# A helical minibinder against a LytTR family regulator

The target is a LytTR family transcriptional regulator from Bacilli, possibly a single domain of the protein.

Target sequence: MKITFKRDPSLKKDEVEIRAQADSPEIQSLIRELSKRISKKVKGRYNDEISLIDLFDIYSFRIEDRRLYACTIHKKYAIQAKLYEVEALSTHNFIQISKSEVINIDFIHHLELGKNGIIKIIFTNNDFTHSSRRYLKQIKEQLNL

Starting binder, 74 residues: HRSHLARARRALRRLRRAQRRGTPGARRYAREVLKYALLFLVDAVASGAPGEITPEELREVDEAVRRANEVLSQ

Computed backbone of the complex, before any changes:
């Protein structure tokens, strides 16, 4: 397999192009490895250790005690950013459900409707949250995109 | 809100078909199930009529969401 580098100052973003005679298991494996390597990462802190966290491993960006956290199945990482900054990086899998929380819908295990009309959202690790009544219209708009 | 329940039902049928046939669309249909299940509940609460959702509809939505999660959690 030949690897070439071509400098192109006209590009707004760096590009990777894979050219192959056919779609093969080896080419598909290479595409997966490259996609994982260039996927969006979020920098977070846990016990004074800094990690790069894959965006799609985060089930919730949540404000607790005036700190923004990226919640994963394994750990909760402190993030040096504001909620609107991470919202701008989010894909359509992420929805804002309250003033303090943006969630990834792929991690929803089940939903409950309470007597007071509050929707409880339970994640695959049994953590949970609630939708804000003030955000119901915005939730609808985000899901209809 | 009933139209979102109908869409969730269609997405679940498509999910089940994709699983039986081993076709690649199962994850997309699972996300659609979650989307429309959530929209169904949100519409009912936003319109002030959450009590109009029947127990049967709630059980149906719960099963659909759990089945979609089985796909997405793999």
């Amino acid at each position: 397999m030949k690897i070439t580098f071509k400098r192109d100052p006209s590009l707004k973003k760096d590009e990777v192009e894979i050219r192959a005679q056919a779609d093969s298991p080896e080419i598909q494996s290479l595409i997966r490895e490259l996609s994982k390597r260039i996927s969006k990462k979020v920098k977070g802190r846990y016990n004074d250790e800094i990690s790069l966290i894959d965006l799609f491993d985060i089930y919730s960006f949540r404000i607790e005690d005036r700190r923004l956290y990226a919640c994963t199945i394994h750990k909760k990482y402190a993030i040096q950013a504001k909620l609107y900054e991470v919202e701008a990086l989010s894909t359509h899998n992420f929805i804002q459900i309250s003033k303090s929380e943006v969630i990834n819908i792929d991690f929803i295990h089940h939903l409950e409707l309470g007597k007071n009309g509050i929707i409880k959202i339970i994640f695959t690790n049994n953590d949970f949250t609630h939708s804000s009544r003030r955000y119901l219209k915005q939730i609808k708009e985000q899901l209809n995109l | 809100h009933r139209s979102h329940l109908a869409r969730a039902r269609r997405a679940l049928r498509r999910l089940r078909r994709a699983q039986r046939r081993g076709t690649p669309g199962a994850r997309r249909y699972a996300r659609e199930v979650l989307k429309y299940a959530l929209l169904f509940l949100v519409d009912a609460v936003a319109s002030g009529a959450p009590g109009e959702i029947t127990p049967e509809e709630l059980r149906e939505v719960d099963e659909a969401v759990r089945r979609a999660n089985e796909v997405l959690s793999q």

The site combines a hydrophobic patch, formed by target L111, I119, L136 and L143, with a more polar stretch from D106 to H110. Binder helix 2 covers the patch and forms salt bridges from R31 to target D106 and from D43 to target K140. Helix 3 follows the polar stretch.

All structures and effects on binding are computed rather than measured. Each round edits the running best, initially the starting binder, and edited residues always belong to the binder.

## The hydrophobic patch and its polar edge

Round 1. Against the running best, V42->I with N69->Y likely loses heavily on binding. I42 keeps the valine's neighbors and adds target I139. Y69 gives up the asparagine's hydrogen bond to the backbone of target I108, and binder R66 loses touch with target H109. The missing bond is a plausible cost, but the edits are not separated.

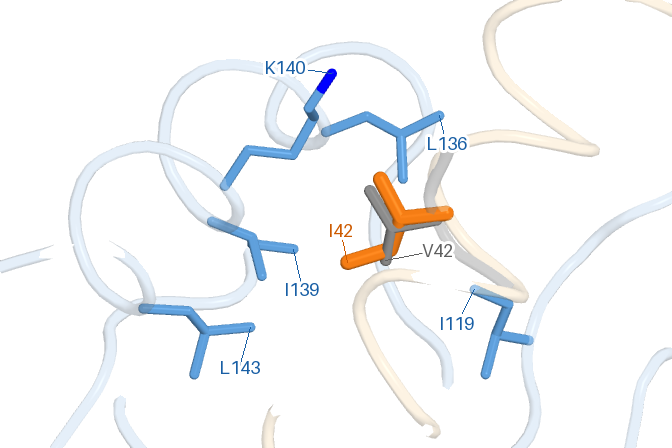
V42->I beside target I119, L136, I139, K140 and L143, with the old side chain gray, the new one orange and target residues blue. These views use one predicted model apiece and draw its polar contacts as dashes; a bond that most other predictions lack is treated as absent in the text.

Round 2. The L72->H variant's predicted affinity falls sharply. L72 on helix 3 rests against target D106, whereas the histidine variant cannot be placed reliably. The leucine may supply nonpolar cover that a polar ring cannot.

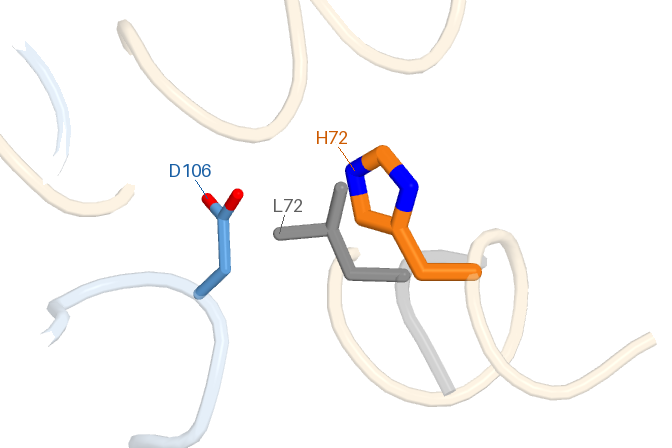
L72->H beside target D106.

Round 3. V45->M with D62->E: probably a much worse binder. V45 sits against target G117, I119 and L136, while D62 only grazes H110 and L111. The variant's binding geometry is uncertain. Methionine may be too long for the valine's niche, though the glutamate could also contribute.

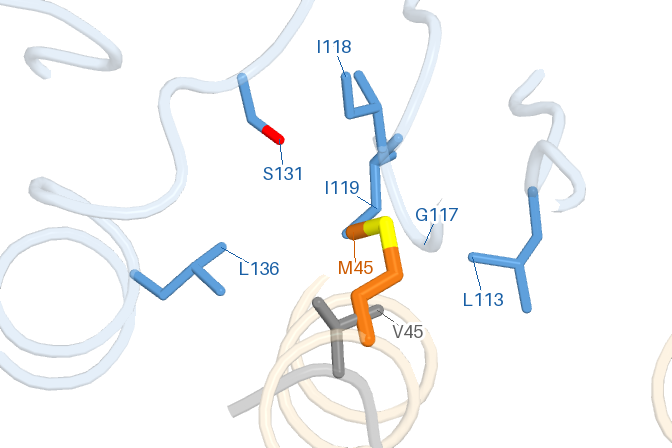
V45->M overlaid on the earlier pose, near target G117, I119 and L136.

Round 4. With R66->E and N69->Y, the binder's modelled hold is far weaker. R66 lies along target H109 and H110, and N69 bonds to the I108 backbone; their replacements have no dependable placement. Both rounds containing Y69 fare badly, though neither isolates it.

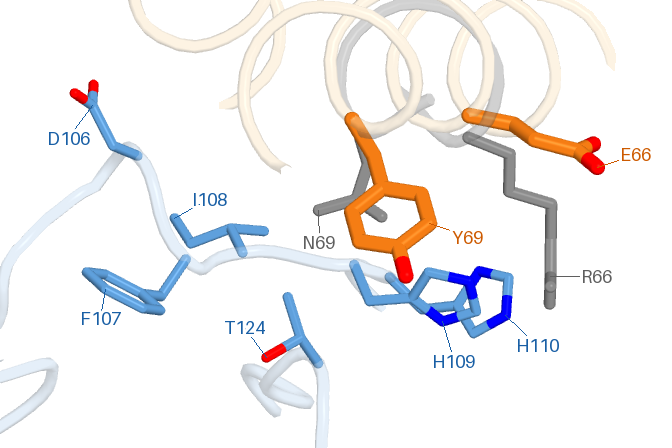
R66->E and N69->Y along target D106 to H110 and T124.

Round 5. Swapped into the running best, V42->I and D43->L are predicted to impair binding severely. V42 nestles among target I119, L136 and K140, and leucine cannot reproduce the salt bridge from D43 to K140. No trustworthy complex emerges, so crowding and lost charge pairing both remain possible causes.

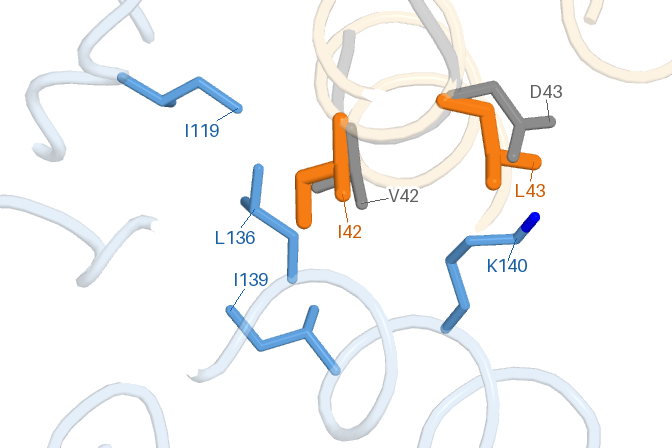
V42->I and D43->L overlaid on the earlier pose, with target I119, L136, I139 and K140.

Round 6. Carrying L41->E and L58->V, the binder is expected to interact far more weakly than the running best. L41 meets target L111 and I119, while L58 brushes L113. The new contacts are unresolved, but burying a carboxylate against nonpolar side chains is usually costly.

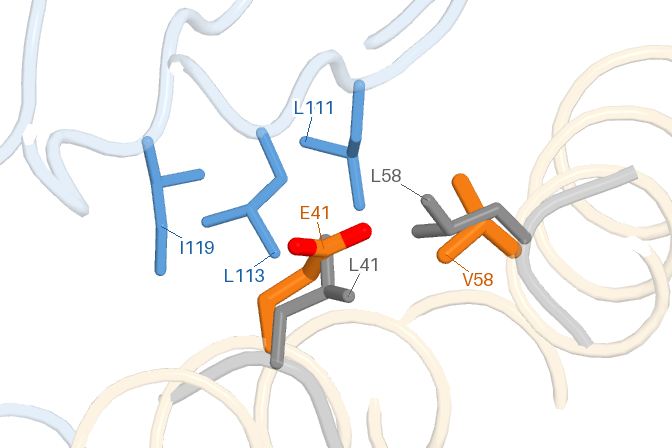
L41->E and L58->V overlaid on the earlier pose, with target L111, L113 and I119.

## Helix 3 along target D106 to L113

Round 7. Against the running best, R66->K with L72->A likely loses by a wide margin. Lysine retains the contacts with target H109 and H110, but alanine scarcely reaches D106, which leucine covers. Binder V42 gains target I139, evidently without compensating.

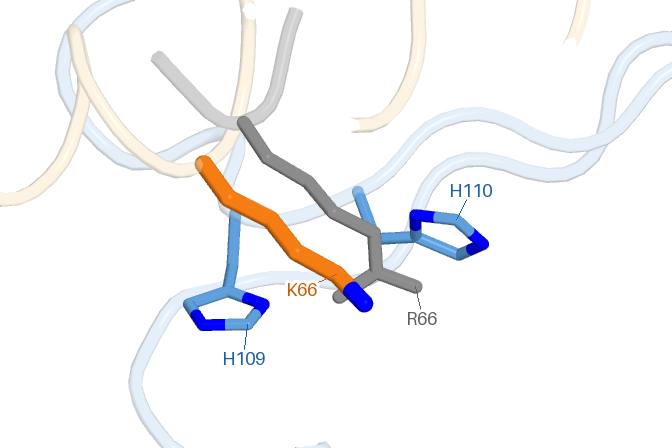
R66->K beside target H109 and H110.

Round 8. The R66->M variant's computed affinity drops steeply. Methionine only skims target H109 and H110, and neighboring contacts loosen too: binder V65 comes off H110, and N69 no longer nestles against I108. The arginine's long, polar-tipped side chain appears to help seat this stretch of helix 3.

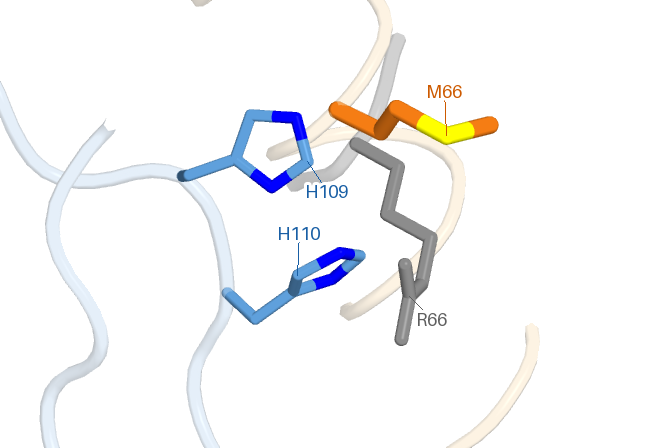
R66->M beside target H109 and H110.

Round 9. D62->L with L72->Y: probably a far poorer binder. D62 is marginal to the interface, L72 leans on target D106, and the variant finds no convincing arrangement. Histidine, alanine and tyrosine at 72 all accompany losses, suggesting a preference for leucine, although only histidine is tested alone.

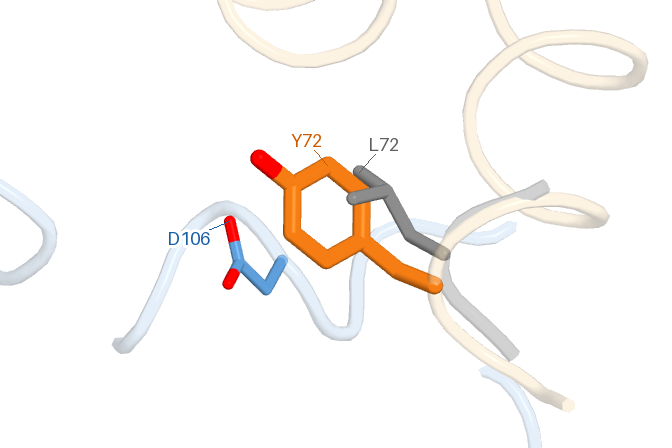
L72->Y overlaid on the earlier pose, beside target D106.

Round 10. In the N69->I variant, the predicted hold on the target is much weaker. The complex is poorly defined, and isoleucine's side chain cannot form the asparagine's hydrogen bond to the target I108 backbone. This single edit supports reading N69 as a polar anchor, consistent with the tyrosine variants.

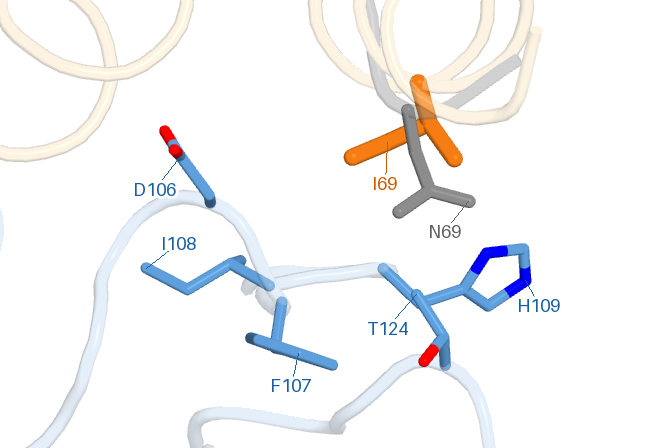
N69->I near target D106 to H109 and T124.

Round 11. Swapped into the running best, L58->M and S73->Q are predicted to boost binding. S73 has no lasting target contact, whereas the longer glutamine hydrogen-bonds to the backbone of target D106 and lies against F107. M58 lightly touches target L111 and E112 as well as L113, and binder N69 gains a hydrogen bond to target T124. The added polar bonds may explain the gain, but neither edit is isolated. Both enter the running best.

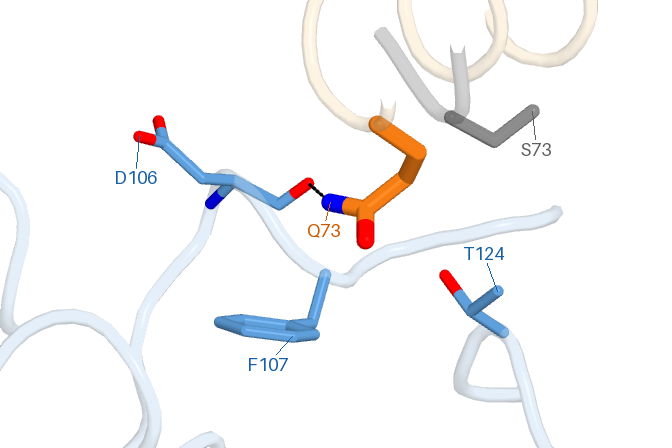
S73->Q with target D106, F107 and T124.

## Both helices across the site

Round 12. Carrying L34->F and V65->N, the binder forms a modelled interaction far weaker than that of the running best. L34 on helix 2 grazes target I105, D106 and I108, while V65 on helix 3 contacts I108 and H110. The variant's placement is uncertain; larger side chains may crowd I108 from both helices.

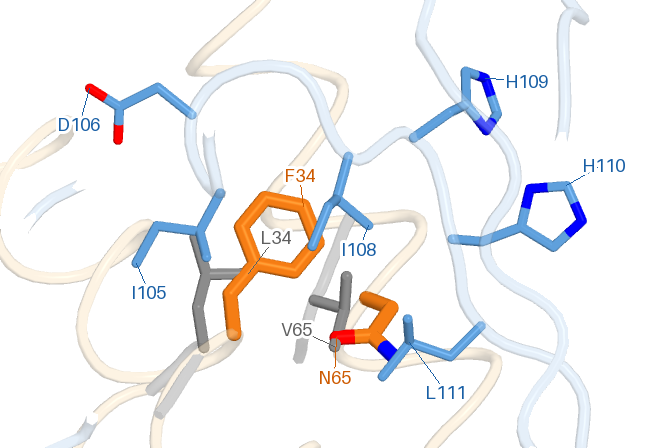
L34->F and V65->N around target I105, D106, I108 and H110.

Round 13. Against the running best, L34->A with L39->Q likely loses badly on binding. L39 lies against target K140, L143 and N144, and the new contacts cannot be assigned. Shortening one leucine and making the other polar plausibly strips too much hydrophobic surface from helix 2.

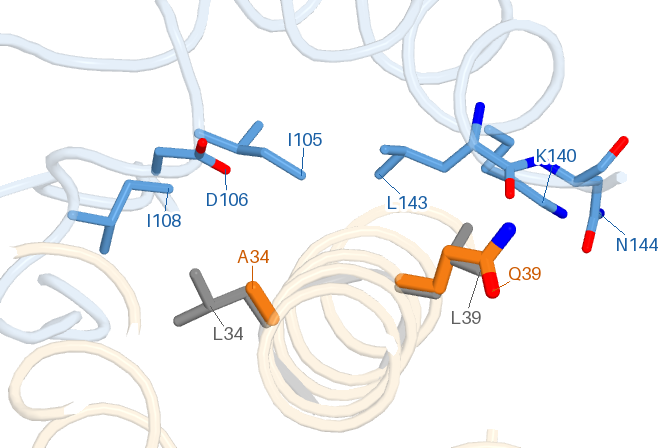
L34->A and L39->Q overlaid on the earlier pose, near target I108, K140, L143 and N144.

Round 14. The variant with L39->F and V42->L has much lower predicted affinity. Both original residues touch the target helix bearing K140, and the variant has no reliable fit. Since both replacements are hydrophobic but larger, shape seems to matter as well as greasiness.

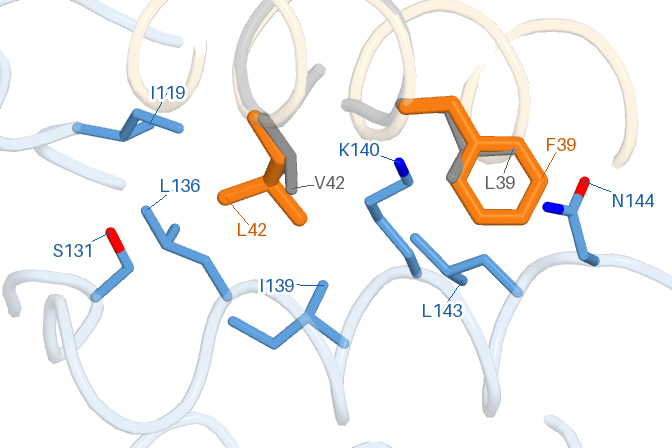
L39->F and V42->L overlaid on the earlier pose, near target I119, L136, K140 and L143.

Round 15. D43->T with V45->I: probably a much worse binder. The salt bridge to target K140 disappears, as do the valine's contacts with G117, I119 and L136, and neither new residue stays on the target. The binder shifts, pulling its V42 off target I119 and its A46 off L136. Either edit could drive the movement.

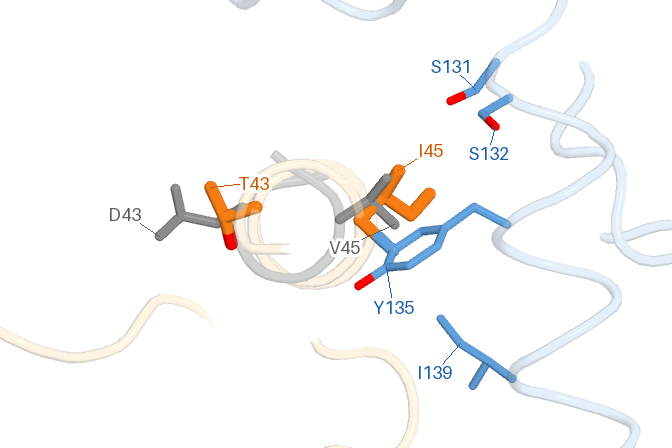
D43->T and V45->I, with the old binder overlaid on the new pose, near target S131, S132, Y135 and I139.

Round 16. In the V65->S variant, the binder's predicted hold is stronger. Serine keeps the valine's contact with target H110 but drops I108. Binder L34 now settles against I108, and R66 forms a backbone-to-backbone hydrogen bond with target H109. A smaller side chain may let the chains approach more closely, which would also fit the loss with the larger asparagine in round 12. S65 joins the running best.

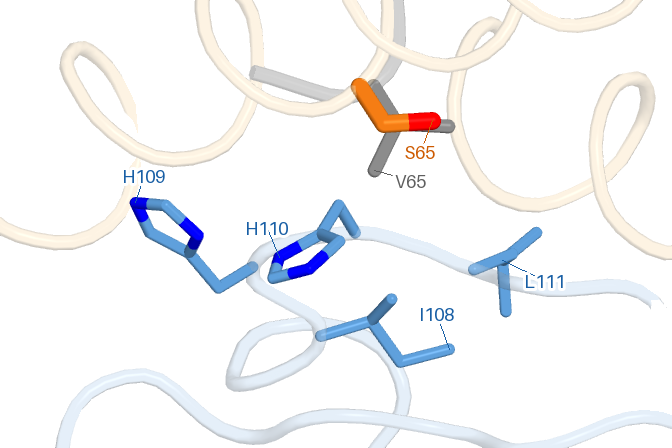
V65->S beside target I108, H109, H110 and L111.

## The rim near target L143

Round 17. Swapped into the running best, K35->R and P50->A leave predicted binding about the same. Lysine contacts target L143; arginine adds contacts with H92 and I105, and hydrogen bonds to the H92 side chain and the backbones of H92, Q142 and L143. Loop position 50 just brushes target L113 either way. Neither edit is kept.

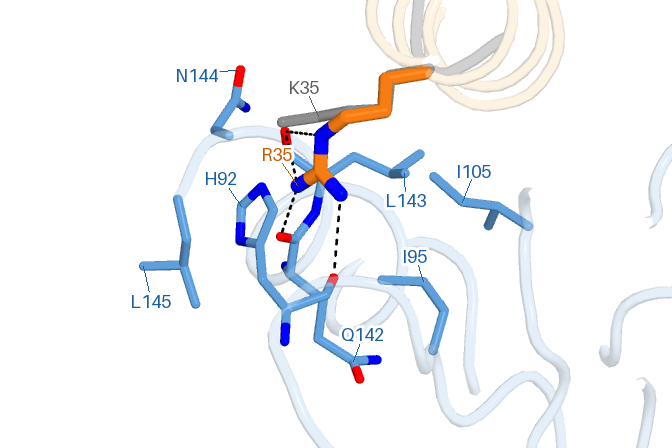
K35->R among target H92, I105, Q142 and L143.

Round 18. Carrying K35->R alone, the binder is expected to roughly match the running best. Arginine again reaches target I105 and bonds to the H92 and L143 backbones, while binder L39, V42 and I53 gain contacts. These additions do not explain the tie, and K35 stays.

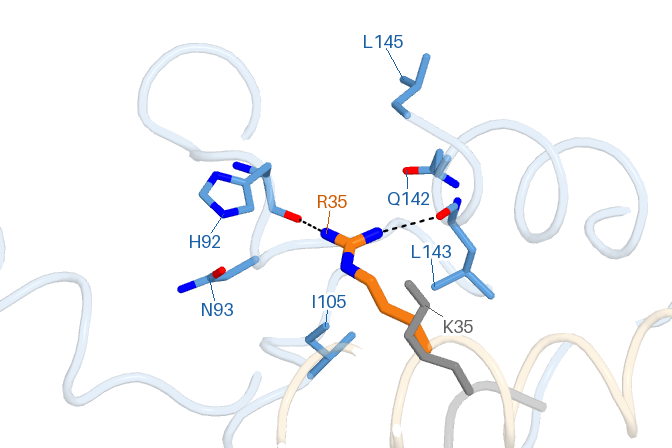
K35->R near target H92, N93, I105 and L143.

## The whole interface

The best design is the round 16 variant, carrying L58->M, V65->S and S73->Q. It is predicted to bind far better than the start, with a confidently modelled interface.

Final sequence: HRSHLARARRALRRLRRAQRRGTPGARRYAREVLKYALLFLVDAVASGAPGEITPEEMREVDEASRRANEVLQQ

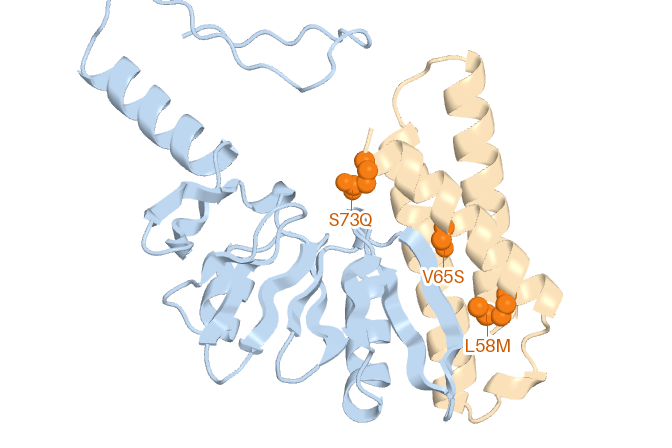
The final complex, with the target pale blue, the binder pale orange and side chains that differ from the start as orange spheres.

On binder helix 2, the predictions favor a closely fitted aliphatic face: L34, L38, L39 and L41, then the smaller V42, V45 and A46. Salt bridges from R31 to target D106 and from D43 to K140 flank it, and position 35 accepts lysine or arginine. Added bulk or polarity on this face, and removal of D43, are disfavored, though that evidence comes from paired edits, and R31, L38 and A46 go untested.

On helix 3, the predictions favor hydrogen bonds to the target backbone from D106 to H109. That means a small serine at 65, arginine at 66, asparagine at 69 and leucine at 72, with glutamine at 73 and methionine at 58 supported as a pair. The clearest substitutions to avoid are methionine at 66, isoleucine at 69 and histidine at 72, each of which alone sharply weakens predicted binding.